# Changing an antibody Fv against a DUF4325 protein

The target was a DUF4325 domain-containing protein from an unclassified Methanimicrococcus. Its binding site was a mostly helical surface with a mix of charged, polar and hydrophobic side chains.

Target sequence: MVNILTNTLNICKIIDSEFAVSFENGEKVYSEIKREIGNHGKVILSFAGISKAIPAFFSFLILVPEDFEGSQIRDLIEFKDMSEDHENIIDMVIVHTQKYHQDPEAYNSTFGSMLEI

Starting antibody Fv: VH: EVKLLESGPGLVQPSQTLSLTCTVSGFSLKFYMVSWVRQPPGKGLEWIAAIMFFGDDTYNSALKSRLSINRDTSKSQVFLKMNSLQTEDTAIYFCTRVRIVRNKIYWGPGTMVTVSS VL: DIQMTQSPPSLSASLGDKVTITCQASQDIGKELAWYQQKPGKAPRQLIRYNSSRMLGTPSRFSGSGSGRDFSFSISNVASEDIASYYCLQFDKPLTFGAGTKLEIK

Modelled complex:
């Protein structure tokens, strides 16, 4: 099997901002993530240059298992250059993606507003 | 510096309820997953429960009916209760902080709980 | 819950040997696996994350490999300080340890 080249996406360059705080820009980043995974099987997502982020910016990652045949976020996306605050956000997104796909109705009734913060 | 410190009763009788406290420092409970792991003497490690970012809980399914986990973020404390103790519940109980995105666990020193008449 | 089947439950090795421990997950966990060393009376020490990445300070004679459901951990050139129990841990959901492997020298 030929090795798949992995590309690095810089969040701050995709959104032209140090602030990862809007749903619209989160969707833009997720579109780029999907393209790179489709082309190369994996992607590296760099937080270099990001000063502030919120969970809602990464809400589209909940779709990774649906978009990629049940793959987990960490199987396809490697995260680099994170502050401790960034790590907190990504841990939360990973856990809630798992909870959503285990029982979507229980998740939506209990935790659905979490990613809208 | 991240620190976790367990405290508990030491000796407890069968059929009673175990109450354990983990006091943490160096991080905020609001943003981290904290879990309990136990180890019976001479035996392996067993994950038993976790409390997560918004105070939601998860349990080892084999023990779930006997367990509850709670926290008080203002006191930096996590609490574990286990009902209907039996001698097989004799173990060292460890409090841990989990960083999922890094595949990393920070361990407390553990507290010994002996269930005996 | 994901079940982790770890083998063998114990090993006896001579100094300088290579030993191998295996873990099998009940479902595909990708590379969400860590390996721990535990000496008596101590908290476990993490040696490897993401199935093959050594933690800082882990000697190169410790290695891990695999993916999906089948994982291996090897110690080359076994030394006396390697006497311990070894555990795999899956990080996929919720956390599950293997039953452990006790390594003895001689």
């Amino acid at each position: 099997m030929v090795n798949i080249l992995t590309n690095t996406l810089n969040i701050c360059k995709i959104i032209d901002s140090e602030f990862a705080v809007s749903f619209e820009n989160g969707e833009k980043v997720y579109s780029e993530i999907k393209r790179e995974i489709g082309n190369h099987g994996k992607v590296i997502l760099s937080f270099a240059g990001i000063s502030k982020a919120i969970p809602a910016f990464f809400s589209f990652l909940i779709l990774v298992p649906e978009d990629f045949e049940g793959s987990q976020i960490r199987d396809l996306i490697e995260f680099k250059d994170m502050s401790e605050d960034h790590e907190n956000i990504i841990d939360m997104v990973i856990v809630h993606t798992q909870k959503y796909h285990q029982d979507p109705e229980a998740y939506n009734s209990t935790f659905g507003s979490m990613l809208e913060i | 510096e991240v620190k976790l410190l367990e405290s508990g009763p030491g000796l407890v009788q069968p059929s009673q309820t175990l109450s354990l406290t983990c006091t943490v420092s160096g991080f905020s409970l609001k943003f981290y997953m904290v879990s309990w792991v136990r180890q019976p003497p001479g035996k392996g490690l067993e994950w038993i429960a976790a409390i997560m970012f918004f105070g939601d809980d998860t349990y080892n399914s084999a023990l779930k009916s006997r367990l509850s986990i709670n926290r008080d973020t203002s006191k930096s404390q996590v609490f574990l209760k286990m009902n209907s103790l039996q001698t097989e519940d004799t173990a060292i109980y460890f409090c841990t902080r989990v960083r999922i995105v890094r595949n990393k666990i920070y361990w407390g020193p553990g507290t010994m709980v002996t269930v005996s008449s | 819950d994901i079940q982790m089947t770890q083998s063998p439950p114990s090993l006896s090795a001579s100094l300088g040997d290579k030993v191998t421990i295996t873990c099998q997950a009940s479902q595909d966990i990708g590379k969400e696996l860590a390996w721990y060393q535990q000496k008596p009376g101590k908290a476990p020490r993490q040696l490897i994350r993401y199935n093959s990445s050594r933690m800082l300070g882990t000697p190169s004679r410790f290695s891990g490999s695999g993916s999906g459901r089948d994982f291996s951990f090897s110690i080359s050139n076994v030394a006396s300080e390697d006497i311990a129990s070894y555990y795999c841990l899956q990080f996929d959901k919720p956390l599950t340890f293997g039953a452990g492997t006790k390594l003895e020298i001689k």

Every structure and binding change here was predicted computationally, and none was observed in an experiment. Each design was made from the best one so far, called the baseline. Residue numbers run sequentially along each chain and follow no antibody scheme.

## 1. Heavy-chain p.Asp57Asn

Heavy-chain Asp57, in CDR-H2, had no consistent contact with the target. Replacing it with asparagine was predicted to leave binding about the same, so the baseline stood. The amide found no steady partner either, suggesting that this charge mattered little.

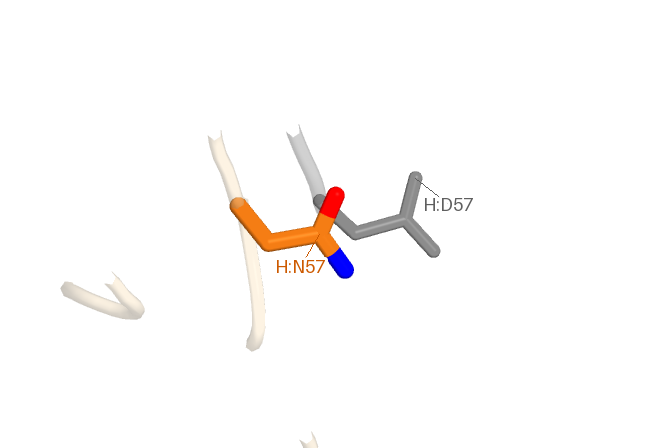
Heavy-chain p.Asp57Asn, with the old side chain gray and the new one orange; target residues, blue in close-ups, were too distant to draw. Here and below, any dashes link polar atoms that lie close in one sampled model; the text follows the consensus of the predictions, so the two can differ.

## 2. Heavy-chain p.Asp56Asn

Next door, heavy-chain Asp56 formed a salt bridge with target Lys99. Asparagine here was predicted to diminish binding sharply and was discarded. The antibody could not be placed reliably on the target. Since the two side chains are similar in shape, the lost charge was the likely cause.

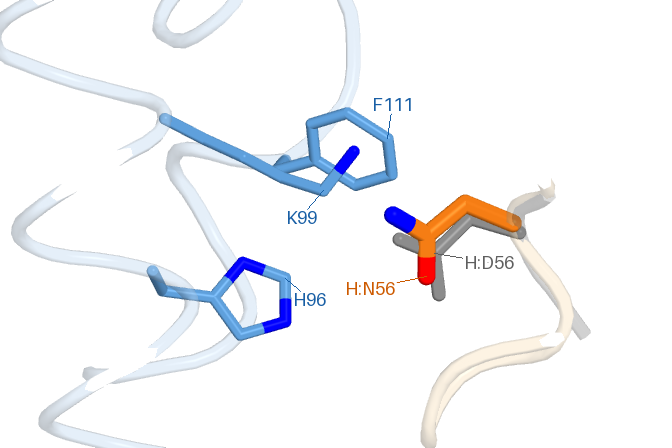
Heavy-chain p.Asp56Asn overlaid on the baseline pose, with target His96, Lys99 and Phe111.

## 3. Heavy-chain p.Tyr32Lys

In CDR-H1, heavy-chain Tyr32 hydrogen-bonded to target Glu84 and rested against both it and Asn88. The lysine design badly underperformed in silico and was dropped. Its pose was uncertain. Although lysine could pair with glutamate, its flexible chain probably could not replace the ring's packing.

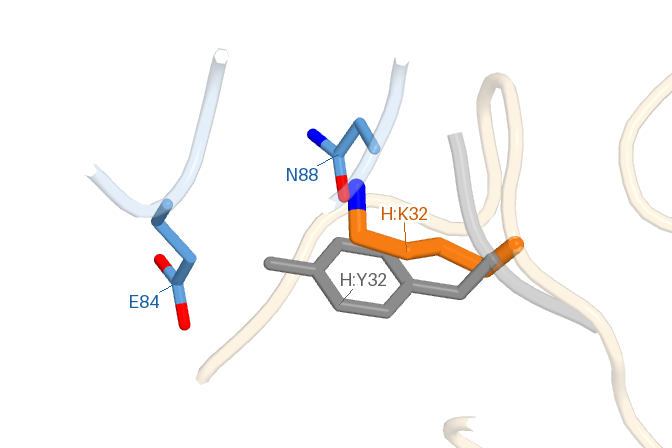
Heavy-chain p.Tyr32Lys overlaid on the baseline pose, with target Glu84 and Asn88.

## 4. Heavy-chain p.Ile100Leu

Heavy-chain Ile100, in CDR-H3, made backbone hydrogen bonds with target Arg74 and Asp91. Leucine was predicted to boost binding and entered the baseline. It kept those bonds and added packing against target Asp91. Moving the side-chain branch one carbon outward may have eased the fit.

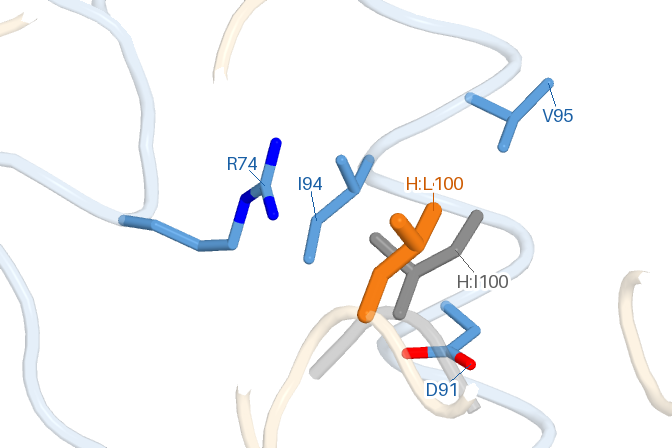
Heavy-chain p.Ile100Leu beside target Arg74, Asp91, Ile94 and Val95.

## 5. Heavy-chain p.Arg99Val

Heavy-chain Arg99, also in CDR-H3, lay against target Glu87 and Asp91 and formed salt bridges with both. It also hydrogen-bonded to target Asn88 and the Glu87 backbone. Valine was expected to hurt and was not kept. Only packing against target Glu87 survived, so losing the polar network probably explained the decline.

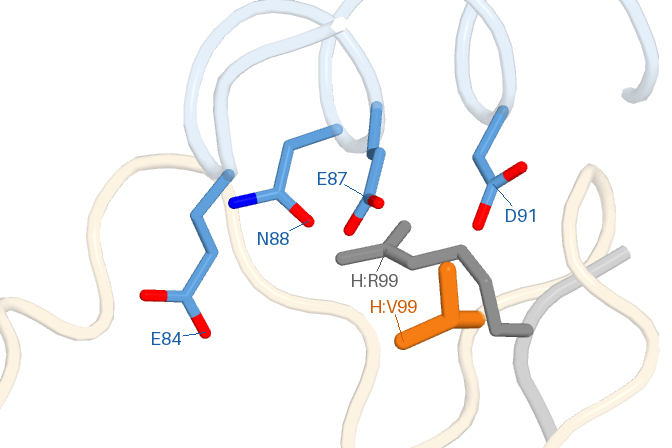
Heavy-chain p.Arg99Val facing target Glu84, Glu87, Asn88 and Asp91.

## 6. Heavy-chain p.Asp56Thr and p.Arg99Asn

Heavy-chain Asp56 paired with target Lys99 and touched Phe111, while heavy-chain Arg99 bridged target Glu87 and Asp91. Together, threonine and asparagine were predicted to diminish binding greatly, leaving the baseline in place. No dependable pose emerged. Both changes removed a complementary charge, and either could have been responsible.

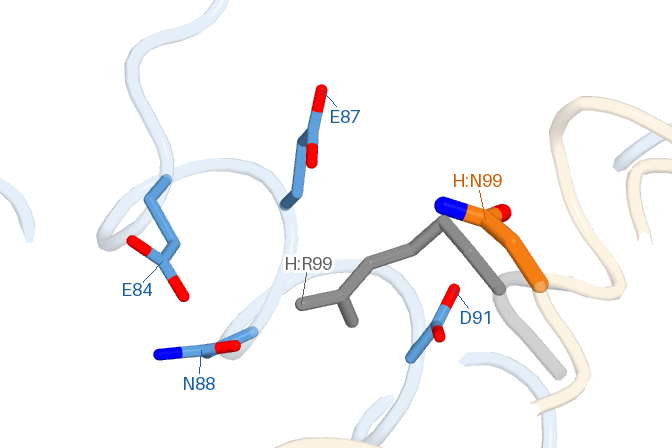
Heavy-chain p.Arg99Asn overlaid on the baseline pose, with target Glu87, Asn88 and Asp91.

## 7. Heavy-chain p.Tyr32Arg and light-chain p.Lys93Ser

Heavy-chain Tyr32 packed against and hydrogen-bonded to target Glu84, whereas light-chain Lys93, in CDR-L3, had no regular partner. The pair of changes was expected to hurt severely and was set aside. The binding geometry was unresolved. Given design 3, losing the tyrosine was a plausible cause, although serine was never tested alone.

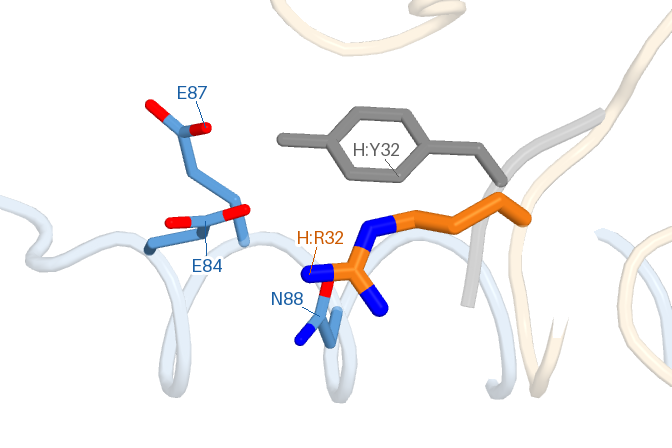
Heavy-chain p.Tyr32Arg overlaid on the baseline pose, with target Glu84, Glu87 and Asn88.

## 8. Light-chain p.Lys93Leu

Light-chain Lys93, still without a steady contact, became leucine. This design outperformed the baseline in silico and replaced it. Leucine packed against target Val95 and made a backbone hydrogen bond with target Gln98. Light-chain Asp92 switched from target Gln98 to Gln72, and heavy-chain Asp57 gained a backbone hydrogen bond with target Lys99. A nonpolar side chain probably suited the neighbouring valine better than a charged one.

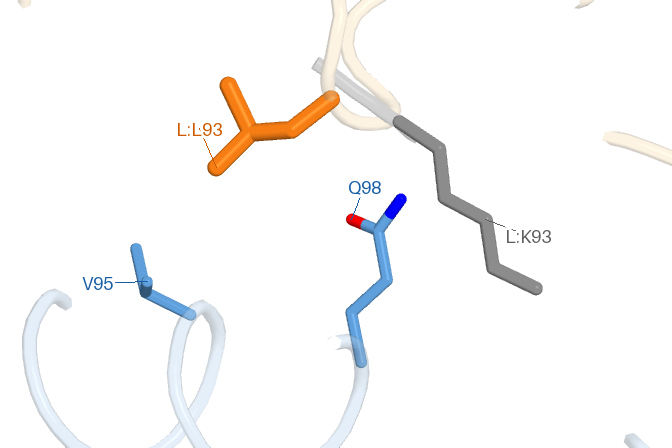
Light-chain p.Lys93Leu near target Val95 and Gln98, with the old binder overlaid on the new pose.

## 9. Heavy-chain p.Arg99Leu

Heavy-chain Arg99 still engaged target Glu87, Asn88 and Asp91. A large loss of binding was predicted for leucine, which was rejected. There was no trustworthy pose to inspect. Like valine, leucine offered the acidic patch neither charge nor side-chain hydrogen bonds, though the contacts did not explain why its penalty was larger.

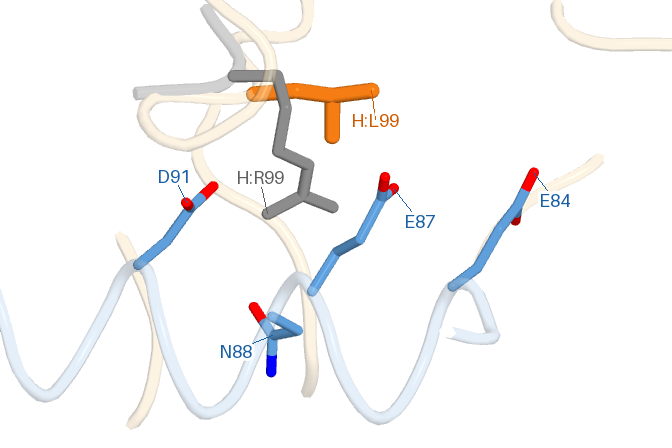
Heavy-chain p.Arg99Leu with target Glu84, Glu87, Asn88 and Asp91.

## 10. Light-chain p.Gly30Tyr

Light-chain Gly30, in CDR-L1, only grazed target Asp75. Tyrosine roughly matched the baseline in silico and was not adopted. It lay against target Lys42 and Asp75 and hydrogen-bonded to that lysine, while light-chain Asp92 lost its bond to target Gln72. Light-chain Asp28 and Glu32 also no longer sat close to the like charge of target Asp75. The gains and losses may have cancelled.

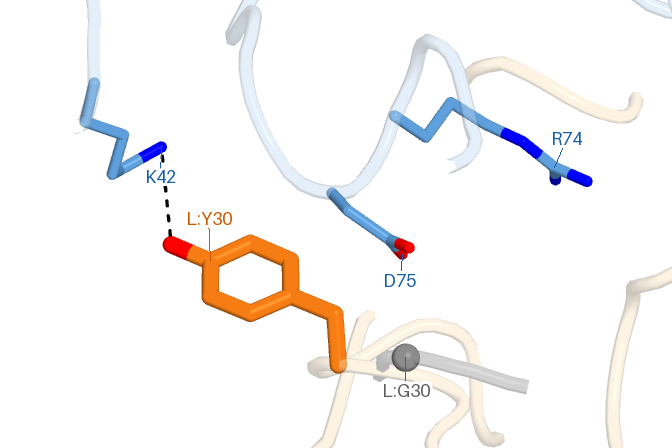
Light-chain p.Gly30Tyr beside target Lys42, Arg74 and Asp75.

## 11. Heavy-chain p.Phe31Tyr and p.Arg99Lys

Heavy-chain Phe31, in CDR-H1, leaned on target Asn88, and heavy-chain Arg99 spanned target Glu87 and Asp91. These conservative changes were expected to hurt, and neither was retained. Tyrosine preserved the ring contact. Lysine kept bonds to target Glu87 and Asn88 but lost the Asp91 salt bridge and arginine's packing. Its smaller charged tip probably could not span both acids, and a new bridge from heavy-chain Arg97 to target Glu84 apparently did not compensate.

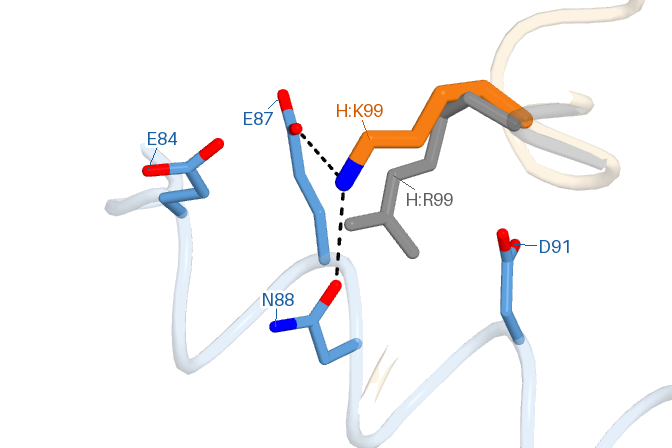
Heavy-chain p.Arg99Lys facing target Glu84, Glu87, Asn88 and Asp91.

## 12. Heavy-chain p.Phe53Leu and p.Asp57Glu

In CDR-H2, heavy-chain Phe53 contacted target Asp91 and Met92, and heavy-chain Asp57 had a backbone hydrogen bond with target Lys99. Predicted binding barely moved with the two changes, so the baseline stayed. Leucine kept both packing partners, while glutamate had no lasting contact. Neither the aromatic ring nor that hydrogen bond appeared essential.

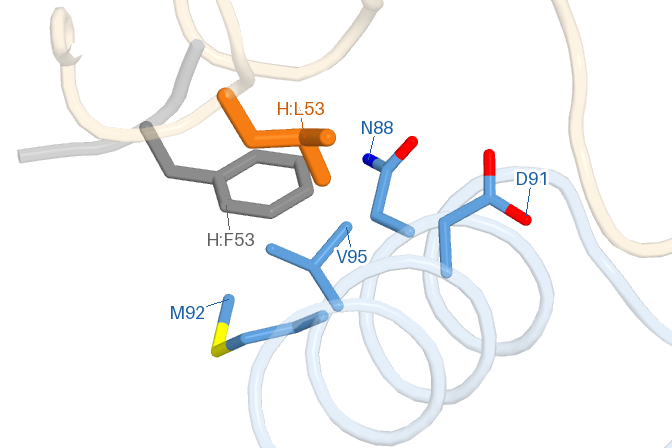
Heavy-chain p.Phe53Leu beside target Asn88, Asp91, Met92 and Val95.

## 13. Heavy-chain p.Leu100Ser and light-chain p.Gly30Asn

Heavy-chain Leu100 made a backbone hydrogen bond with target Asp91, and light-chain Gly30 brushed target Asp75. The combination underperformed by a wide margin in silico and was abandoned. Its placement was too uncertain to assign contacts. Serine may have removed hydrophobic bulk that supported CDR-H3, but an effect of the asparagine could not be excluded.

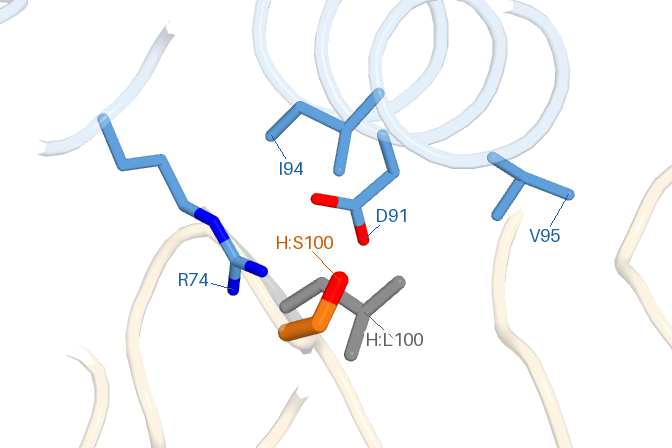
Heavy-chain p.Leu100Ser overlaid on the baseline pose, with target Arg74, Asp91, Ile94 and Val95.

## 14. Heavy-chain p.Phe31Asp and light-chain p.Glu32Gln

Heavy-chain Phe31 touched target Asn88. Light-chain Glu32, in CDR-L1, formed a salt bridge with target Arg74 but also sat near the negative Asp75. The changes were expected to help, and both joined the baseline.

Glutamine gave up the salt bridge, stayed against target Arg74 and hydrogen-bonded to Asp75. Heavy-chain Arg102 gained a bond to the backbone of target Phe79. Heavy-chain Asp31 landed near the like charge of target Asp85, making glutamine the likelier contributor, although neither change was tested separately.

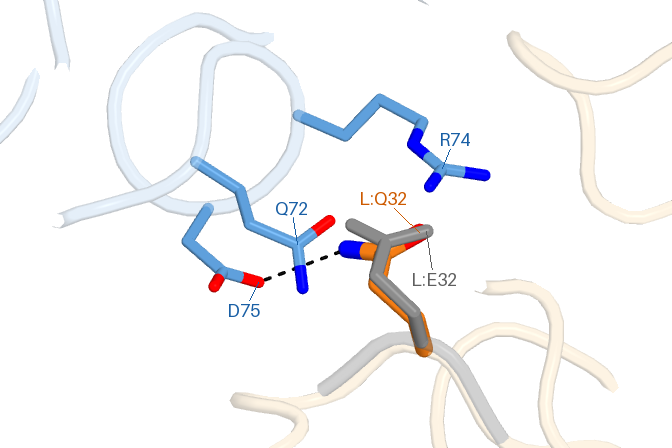
Light-chain p.Glu32Gln beside target Gln72, Arg74 and Asp75.

## 15. Heavy-chain p.Arg99Lys and p.Leu100Lys

Heavy-chain Arg99 paired with target Glu87 and Asp91, while heavy-chain Leu100 made backbone hydrogen bonds with target Arg74 and Asp91. Two lysines were predicted to diminish binding steeply and were not carried forward. No reliable complex resulted. The design may have both weakened the salt-bridge network and put a charge beside hydrophobic target Ile94 and Val95.

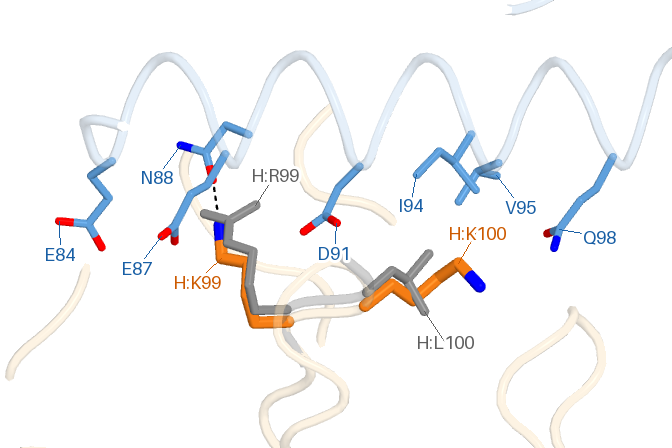
Heavy-chain p.Arg99Lys and p.Leu100Lys with target Glu87, Asp91, Ile94 and Val95.

## 16. Heavy-chain p.Phe54Tyr and p.Lys104Glu

Heavy-chain Phe54, in CDR-H2, rested on target Met92, and heavy-chain Lys104, in CDR-H3, had no persistent target contact. This design outperformed the baseline in silico, and both changes were kept. Tyrosine stayed on target Met92, and glutamate found no steady partner.

Heavy-chain Arg99 regained its bond to target Asn88, and heavy-chain Leu100 its packing against target Asp91, while heavy-chain Met52 and Phe53 lost some packing. These mixed shifts did not clearly explain the gain or tie it to either change.

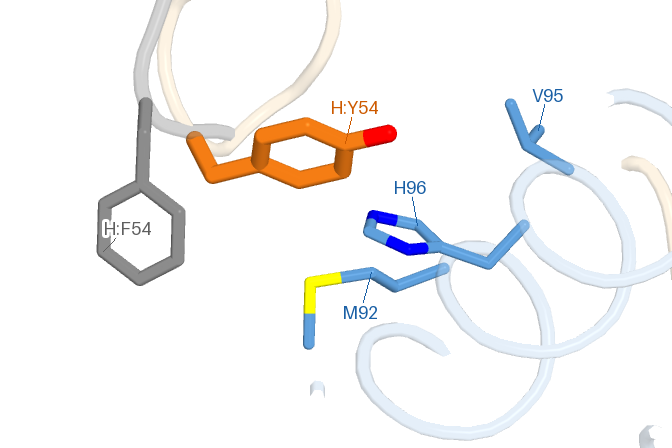
Heavy-chain p.Phe54Tyr near target Met92, Val95 and His96, with the old binder overlaid on the new pose.

## The resulting antibody and what the predictions favored

Design 16 was the best overall and far outperformed the starting antibody in silico. It carried heavy-chain p.Phe31Asp, p.Phe54Tyr, p.Ile100Leu and p.Lys104Glu, plus light-chain p.Glu32Gln and p.Lys93Leu.

Final antibody Fv: VH: EVKLLESGPGLVQPSQTLSLTCTVSGFSLKDYMVSWVRQPPGKGLEWIAAIMFYGDDTYNSALKSRLSINRDTSKSQVFLKMNSLQTEDTAIYFCTRVRLVRNEIYWGPGTMVTVSS VL: DIQMTQSPPSLSASLGDKVTITCQASQDIGKQLAWYQQKPGKAPRQLIRYNSSRMLGTPSRFSGSGSGRDFSFSISNVASEDIASYYCLQFDLPLTFGAGTKLEIK

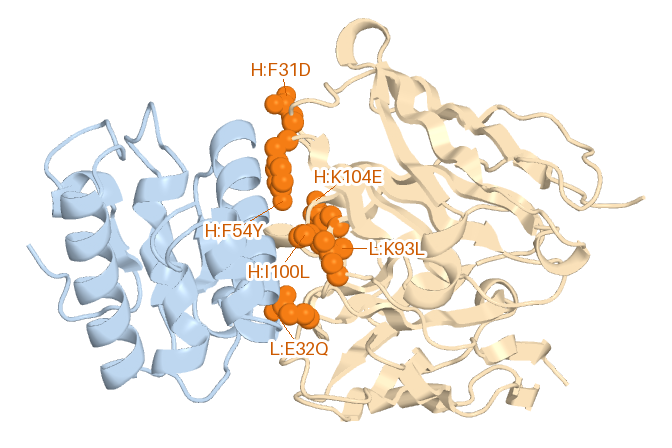
The whole final complex, with the target pale blue, the binder pale orange and side chains that differ from the start as orange spheres.

The predictions favored an interface centred on CDR-H3. Heavy-chain position 99 called for arginine to span target Glu87 and Asp91, with leucine preferred beside it at 100. Heavy-chain Val101 packed among target Phe79, Met82, Ile90 and Ile94, and heavy-chain Arg102 paired with target Glu87, though neither position was varied.

Around that core, the predictions favored heavy-chain Tyr32 against target Glu84 and hydrophobic light-chain Leu93 against target Val95. Neutral, polar light-chain Gln32 probably suited the adjacent opposite charges of target Arg74 and Asp75. Heavy-chain Asp56 also looked worth keeping, although its salt bridge was absent from the final model.

The changes to avoid, on this computed evidence, were replacing heavy-chain Arg99, even with lysine, swapping heavy-chain Tyr32 for a basic residue and neutralizing heavy-chain Asp56. Polar or charged side chains at heavy-chain position 100 also looked unfavorable, though they were tried only alongside other changes.